# Variants of a minibinder against gamma-glutamylcyclotransferase

Target, gamma-glutamylcyclotransferase from Rubrobacteraceae: MFFYGTLKRGRRNHHYCGGALRVHEATVEGTLYDLPEGYPALVVPGQNILDVGTEDPLRDAETRRDPGQLPAPEPEGPVVFGELYAFDDPEKRLPAIDHLEGFVTGDPASPYRRVLIPARTDHGATVLAWAYVIREARGTHLPGGRWPA

Starting binder: SRDEEVAEALRALLAALQARADSRVKGLFQRVVKAFKRAGINSGKIYRQILRLRVSHRRFDGLYRAGENPDEHRSEMIATIRALLDAIAAYSQ

Modelled complex:
């Protein structure tokens, strides 16, 4: 999973990440906003959305599983900095974080979506990661792609 | 050309999906990935569609191995392969 806000190390919701097997710094293509509610939101290019989260956390965990390296082109737009987390308990982890983030599975009107997007690690590897996104930009644009700014 | 090797692998996978030769789908998808790695295609559009095909294939294979109906993901894979064939044809001009 890719986290860019309050779930990051040193932030107020990081305790939801307890028992993580691995944590890496990473980037995704997108734009970051600071919301008036006091947390960030991510917008990504629609063409980068490979899948949307479902009611089946085991299937979603399998869908994310790394297929091996594919030659990735350079990013075509701005990037957002965050952290990649690996967990071994998707049946509990995904519903808990979905609830925290406000993603309602199976609801096309959900304002927050868990989507599968490519992420690049700081050593250049590309992996697939679940991330929480909003549909339309709002709040204050963070041009450096980091929260807090 | 190496671009044509990707297209040939995609056509073989497409034919297997359309014929419901589901036991062959995994091996034929692996041939697509191998051909794509060799081709050196530098297109964000094609790259994202290869990733999309991989995701659809994993959902397909998961249902197929579980003895469940993979038809939604069969349809997604077919649509993605057709888009890839068009994009590769345009890229190779």
């Amino acid at each position: 999973m890719f986290f860019y806000g309050t779930l990051k190390r040193g932030r107020r919701n990081h305790h939801y990440c307890g028992g993580a097997l691995r944590v890496h710094e990473a980037t995704v293509e997108g734009t970051l906003y600071d919301l008036p509610e006091g947390y960030p939101a991510l917008v990504v290019p629609g063409q980068n959305i490979l899948d949307v989260g479902t009611e089946d956390p085991l299937r979603d965990a399998e869908t994310r599983r790394d297929p091996g390296q594919l030659p990735a082109p350079e990013p075509e737009g701005p990037v957002v900095f965050g952290e990649l987390y690996a967990f071994d308990d998707p049946e509990k982890r995904l519903p808990a974080i979905d609830h925290l983030e406000g993603f309602v599975t199976g609801d096309p009107a959900s304002p927050y979506r868990r989507v599968l997007i490519p992420a690049r690690t700081d050593h250049g590897a590309t992996v697939l990661a679940w991330a929480y996104v909003i549909r339309e930009a709002r709040g204050t644009h963070l041009p450096g792609g980091r929260w807090p700014a | 050309s190496r671009d044509e090797e990707v297209a040939e692998a995609l056509r073989a996978l497409l034919a297997a999906l359309q014929a419901r030769a589901d036991s062959r789908v995994k091996g034929l998808f692996q041939r697509v990935v191998k051909a794509f790695k060799r081709a050196g295609i530098n297109s964000g559009k094609i790259y994202r569609q290869i990733l999309r095909l991989r995701v659809s294939h994993r959902r397909f294979d998961g249902l197929y191995r579980a003895g469940e109906n993979p038809d939604e993901h069969r349809s997604e894979m077919i649509a993605t392969i057709r888009a890839l064939l068009d994009a590769i044809a345009a890229y190779s001009q």

All structures and shifts in binding were computed, and none was checked by experiment.

## The binder's third helix

Round 1 combined Arg48→Thr and Arg59→Glu in the binder. Arg48 had rested against target Gln47 and Asn48, while Arg59 formed salt bridges with target Asp51 and Asp60. Incorporating both changes was predicted to reduce affinity. No reliable pose emerged, but the aspartates would plausibly repel a glutamate.

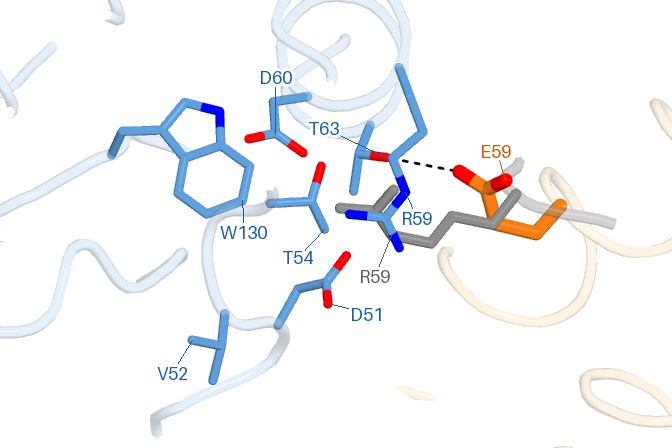
Arg59→Glu near target Asp51, Asp60 and Thr63, with the old side chain gray, the new one orange and target residues blue. Throughout, dashed lines are the polar contacts of just the one model drawn; the text counts only contacts that most of the models share.

Round 2, again from the start, paired Arg48→Lys with Leu51→Phe, whose leucine had touched target Leu50, Pro118 and Leu128. The pair pushed predicted binding sharply downward. The binder could not be placed with confidence, so crowding by the larger ring remained a conjecture.

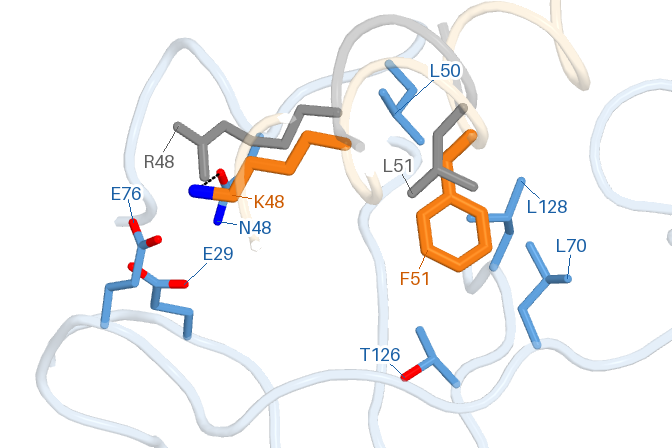
Arg48→Lys and Leu51→Phe with target Asn48, Leu50 and Leu128.

Round 3 introduced Tyr47→Leu and Arg54→Leu. The tyrosine had lain along the target loop from Leu70 to Pro73, and the arginine against target Pro67. The computed effect was strongly favorable, and this became the working design. Leu47 kept target Pro71 and Pro73, Leu54 kept Pro67, and binder Arg48 gained a hydrogen bond to the backbone of target Glu74. Leucines may suit this proline-rich loop, although neither change was tested alone.

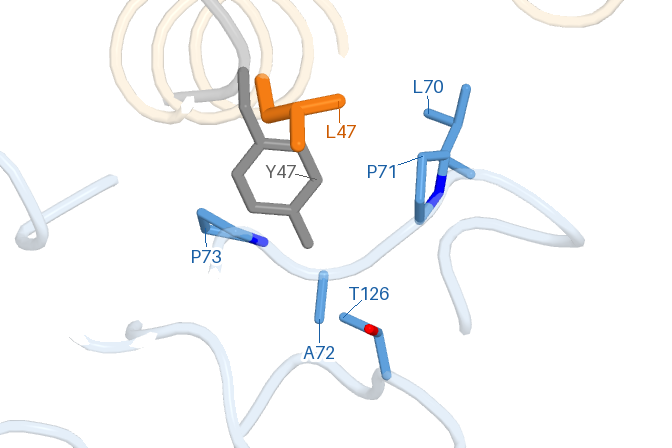
Tyr47→Leu beside target Leu70, Pro71, Ala72 and Pro73.

Round 4 tested Leu47→Phe, beside target Pro71 and Pro73, with Leu63→Phe, whose leucine had grazed target Arg59. With these built in, the target was expected to find an essentially unchanged partner, and the working design stayed. Both rings added contacts, but binder Arg48 lost its links to target Glu29, Pro73 and Glu74, perhaps cancelling any benefit.

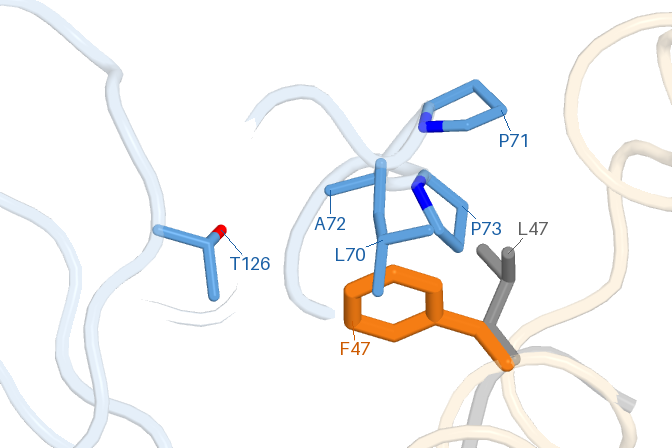
Leu47→Phe with target Leu70 through Pro73 and Thr126.

## The target's acidic patches

Round 5 considered Arg48→Gly and Leu54→Ala. Arg48 had formed salt bridges with target Glu29 and Glu76, and Leu54 had leaned on target Pro67. The changes greatly worsened modelled binding. Both smaller residues scarcely reached the target, and glycine may also have destabilized the helix.

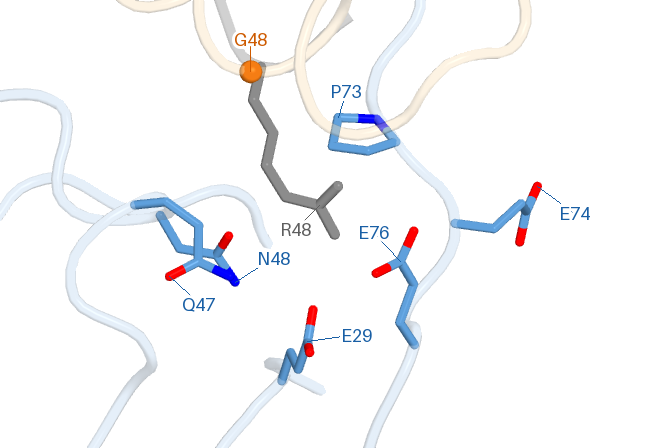
Arg48→Gly with target Glu29, Gln47, Glu74 and Glu76.

Round 6 joined Lys37→Arg, on the second helix beside target Gln69, to Arg59→Asp, replacing the partner of target Asp51 and Asp60. Incorporating them was predicted to reduce affinity substantially. Arg37 bonded to the Gln69 backbone, and Asp59 paired with the target's own Arg59. However, Asp59 also sat close to target Asp51, probably turning an attraction into repulsion.

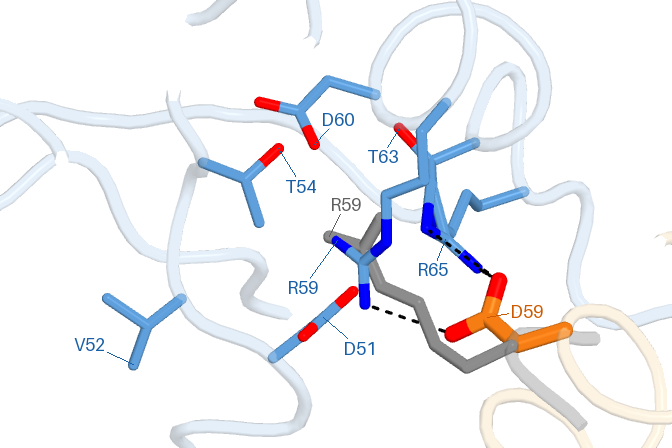
Arg59→Asp among target Asp51, Arg59, Asp60 and Thr63.

Round 7 made Arg48→Glu, opposite target Glu29 and Glu76, and Glu68→Trp, at a binder loop residue that had paired with target Arg59. Together they drove computed binding far downward. No dependable pose was obtained, though the loss of complementary charge at both sites was a likely cause.

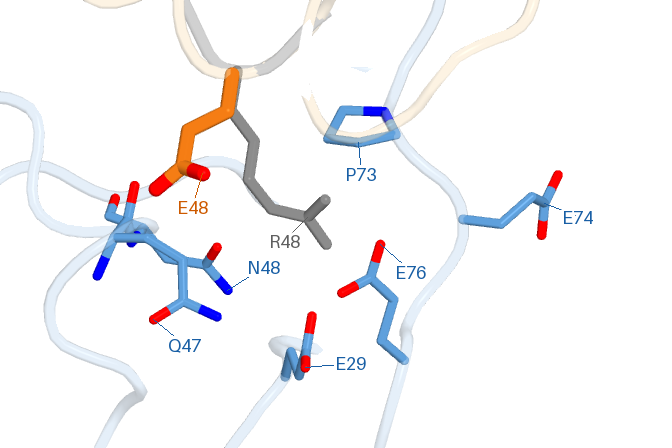
Arg48→Glu, overlaid on the earlier design's pose, near target Glu29 and Glu76.

Round 8 combined Arg58→Asn with Arg59→Asp. Arg58 had hydrogen-bonded to the target backbone at Thr63, Arg65 and Asp66, while its neighbor engaged the aspartates. The predicted effect was strongly unfavorable. Asn58 merely touched target Arg65, and Asp59 again faced target Asp51, suggesting the same charge conflict.

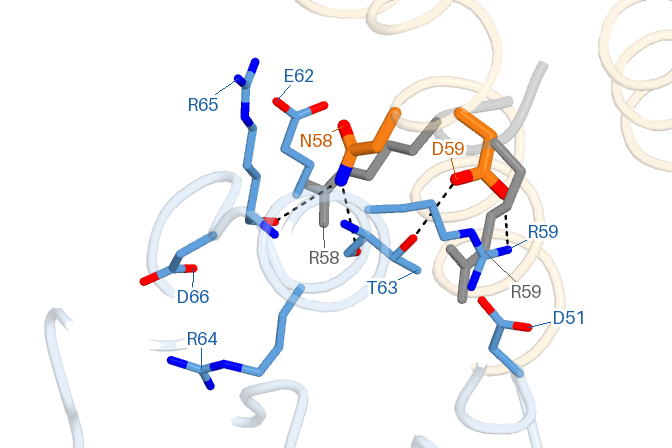
Arg58→Asn and Arg59→Asp with target Asp51, Arg59, Thr63 and Arg65.

Round 9 tried Arg59→Phe and Glu68→Met, replacing the salt-bridge partners of the target's aspartates and its Arg59, respectively. So engineered, the binder was expected to be a much looser partner. Phe59 lay against target Asp51, Arg59 and Thr63, while Met68 made no lasting contact. Nonpolar packing apparently could not substitute for charge pairing here.

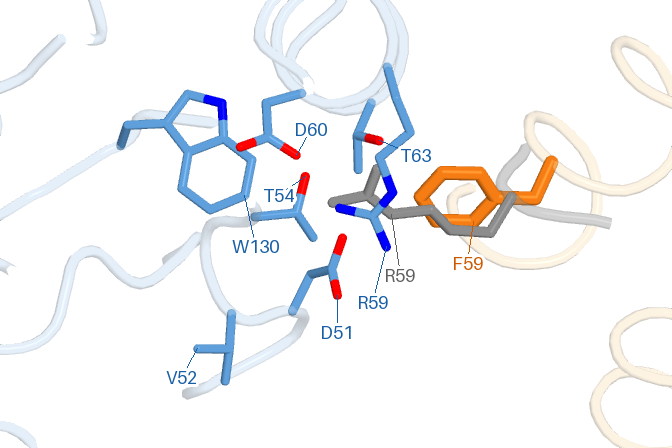
Arg59→Phe near target Asp51, Arg59, Asp60 and Thr63.

Round 10 considered Arg48→Thr and Leu54→Pro, at the positions contacting the target's glutamates and Pro67. These markedly worsened predicted binding. The pose was uncertain, but threonine was probably too short and uncharged to serve, and proline may have distorted the helix.

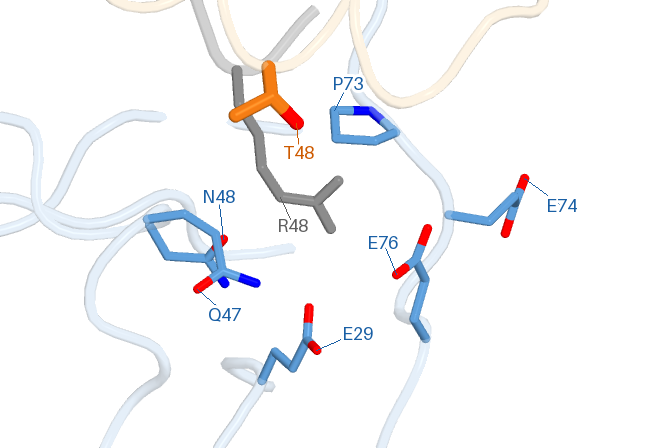
Arg48→Thr with target Glu29, Asn48 and Glu76.

## Along the target's helix and proline-rich loop

Round 11 paired Arg58→Asn with Arg59→Lys, replacing the arginines that held the target backbone around Arg65 and the two aspartates. Incorporating them was predicted to boost affinity, and this became the working design. Asn58 bonded to the backbone of target Thr63 and Arg65, Lys59 kept the salt bridge to target Asp51, and binder Arg65 gained one with target Glu62. This variant differed from that of round 8 only at position 59, isolating the advantage of lysine over aspartate, most likely its positive charge.

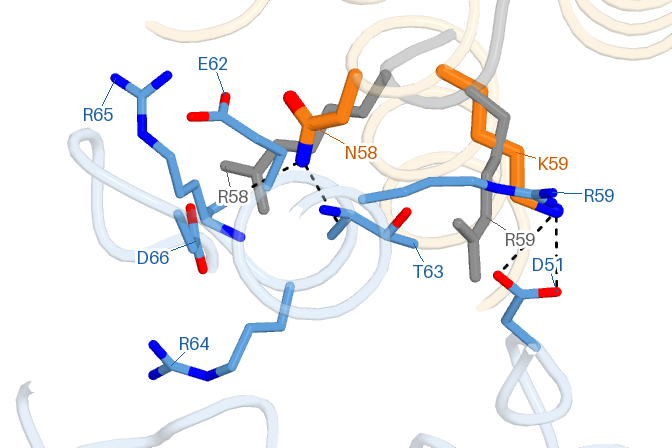
Arg58→Asn and Arg59→Lys with target Asp51, Glu62, Thr63 and Arg65.

Round 12 introduced Leu51→Met and Leu54→Gln. Leu51 had contacted target Leu50, Leu70 and Ala72, and Leu54 target Asp66 and Leu70. The pair moved modelled binding downward and was not kept. Met51 exchanged target Leu70 for Pro118, while Gln54 met target Pro67 and Leu70. Flexible or polar side chains may have fitted this nonpolar surface less well.

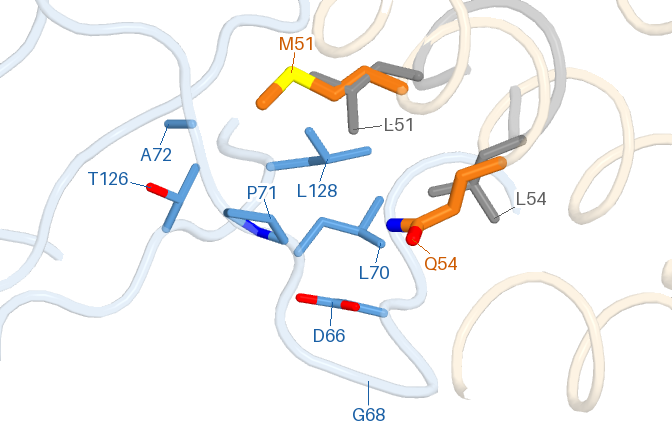
Leu51→Met and Leu54→Gln with target Asp66, Leu70, Ala72 and Leu128.

Round 13 tested Leu47→Arg and Gly62→Arg. Leu47 had covered target Pro71 to Pro73, whereas Gly62 had no consistent contact. The computed effect was favorable, and both changes entered the working design. Arg47 preserved the packing and added a hydrogen bond to the backbone of target Ala72, while Arg62 reached target Arg59 and Glu62. Either addition could have accounted for the gain.

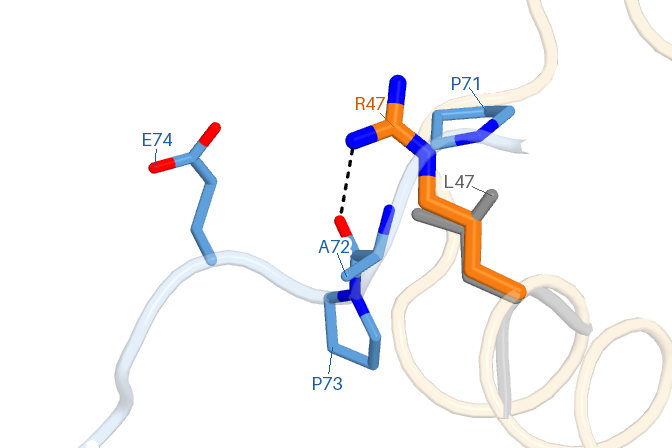
Leu47→Arg along target Pro71, Ala72, Pro73 and Glu74.

Round 14 made Arg48→Gln and Asn58→Trp. Arg48 had touched target Gln47 and Pro73, and Asn58 had bonded to the backbone of target Thr63 and Arg65. With these installed, the target was expected to find a far looser partner. Gln48 bonded to the Gln47 backbone, and Trp58 lay across target Glu62 to Arg64 without asparagine's hydrogen bonds. Losing those bonds or the charge at position 48 may have been responsible.

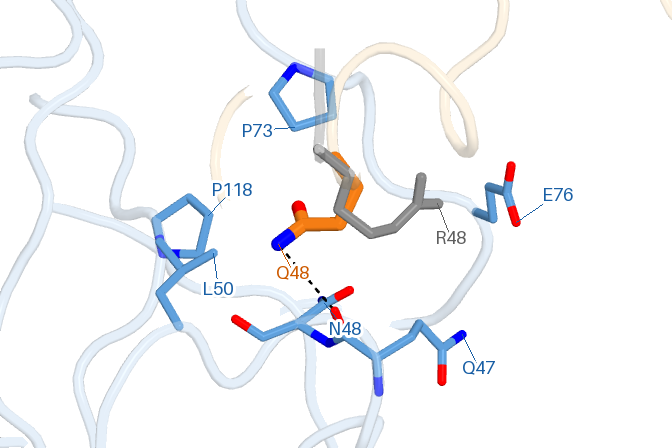
Arg48→Gln near target Gln47, Pro73 and Glu76.

Round 15 considered Arg48→Lys and Asn58→Thr, starting from those same contacts. The pair severely worsened predicted binding, even though Lys48 formed salt bridges with target Glu29 and Glu76. Thr58 only touched target Arg64, so the missing backbone bonds offered one explanation, but the two effects could not be separated.

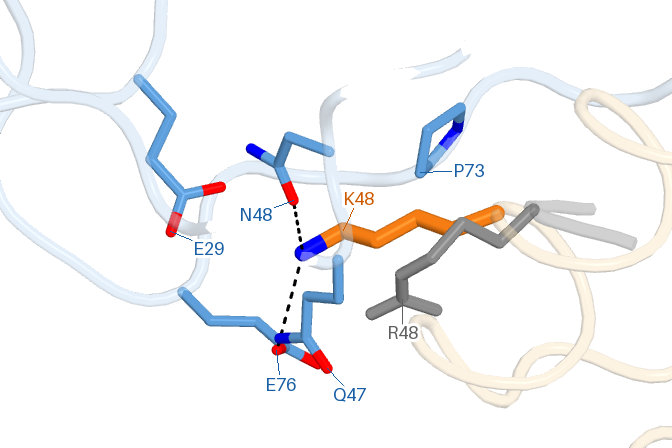
Arg48→Lys with target Glu29, Asn48 and Glu76.

Round 16 combined Lys37→Gln and Arg47→Asn, replacing residues bonded to the target backbone at Gly68 and Ala72, respectively. Incorporating them was predicted to reduce affinity greatly. Gln37 bonded to the backbone of target Gln69 instead, while Asn47 kept the prolines but lost Ala72, possibly because it was too short.

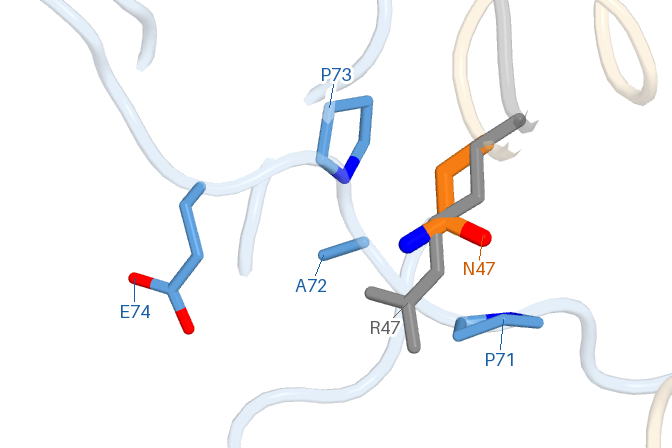
Arg47→Asn beside target Pro71, Ala72 and Pro73.

## The whole interface

The round 13 design ranked best overall, with a confidently modelled interface and predicted binding far above that of the start. It carried Tyr47→Arg, Arg54→Leu, Arg58→Asn, Arg59→Lys and Gly62→Arg.

Final binder: SRDEEVAEALRALLAALQARADSRVKGLFQRVVKAFKRAGINSGKIRRQILRLLVSHNKFDRLYRAGENPDEHRSEMIATIRALLDAIAAYSQ

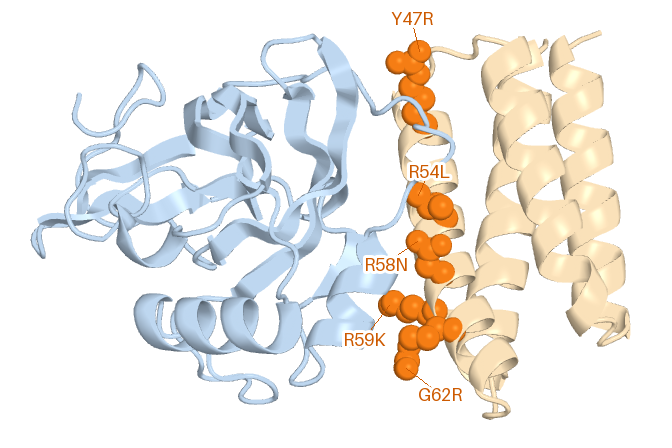
The final complex, with the target pale blue, the binder pale orange and side chains that differ from the start as orange spheres.

The predictions favored a third helix with a nonpolar center and polar, mostly basic flanks. Binder Ile50, Leu51 and Leu54 gathered around target Leu70, supported by Val33 and Phe36 of the second helix along the same loop. Binder Lys37, Arg47 and Asn58 supplied hydrogen bonds to the target backbone. Position 59 was best served by a positive side chain facing target Asp51, and binder Arg62 and Arg65 extended the interface to target Glu62.

The predictions disfavored acidic or aromatic residues at binder position 59, and alanine, proline or glutamine in place of Leu54. Every variant that replaced Arg48, even with lysine, or Leu51 also fared worse. Because changes came in pairs, these preferences were largely inferred, the firmest being lysine over aspartate at position 59.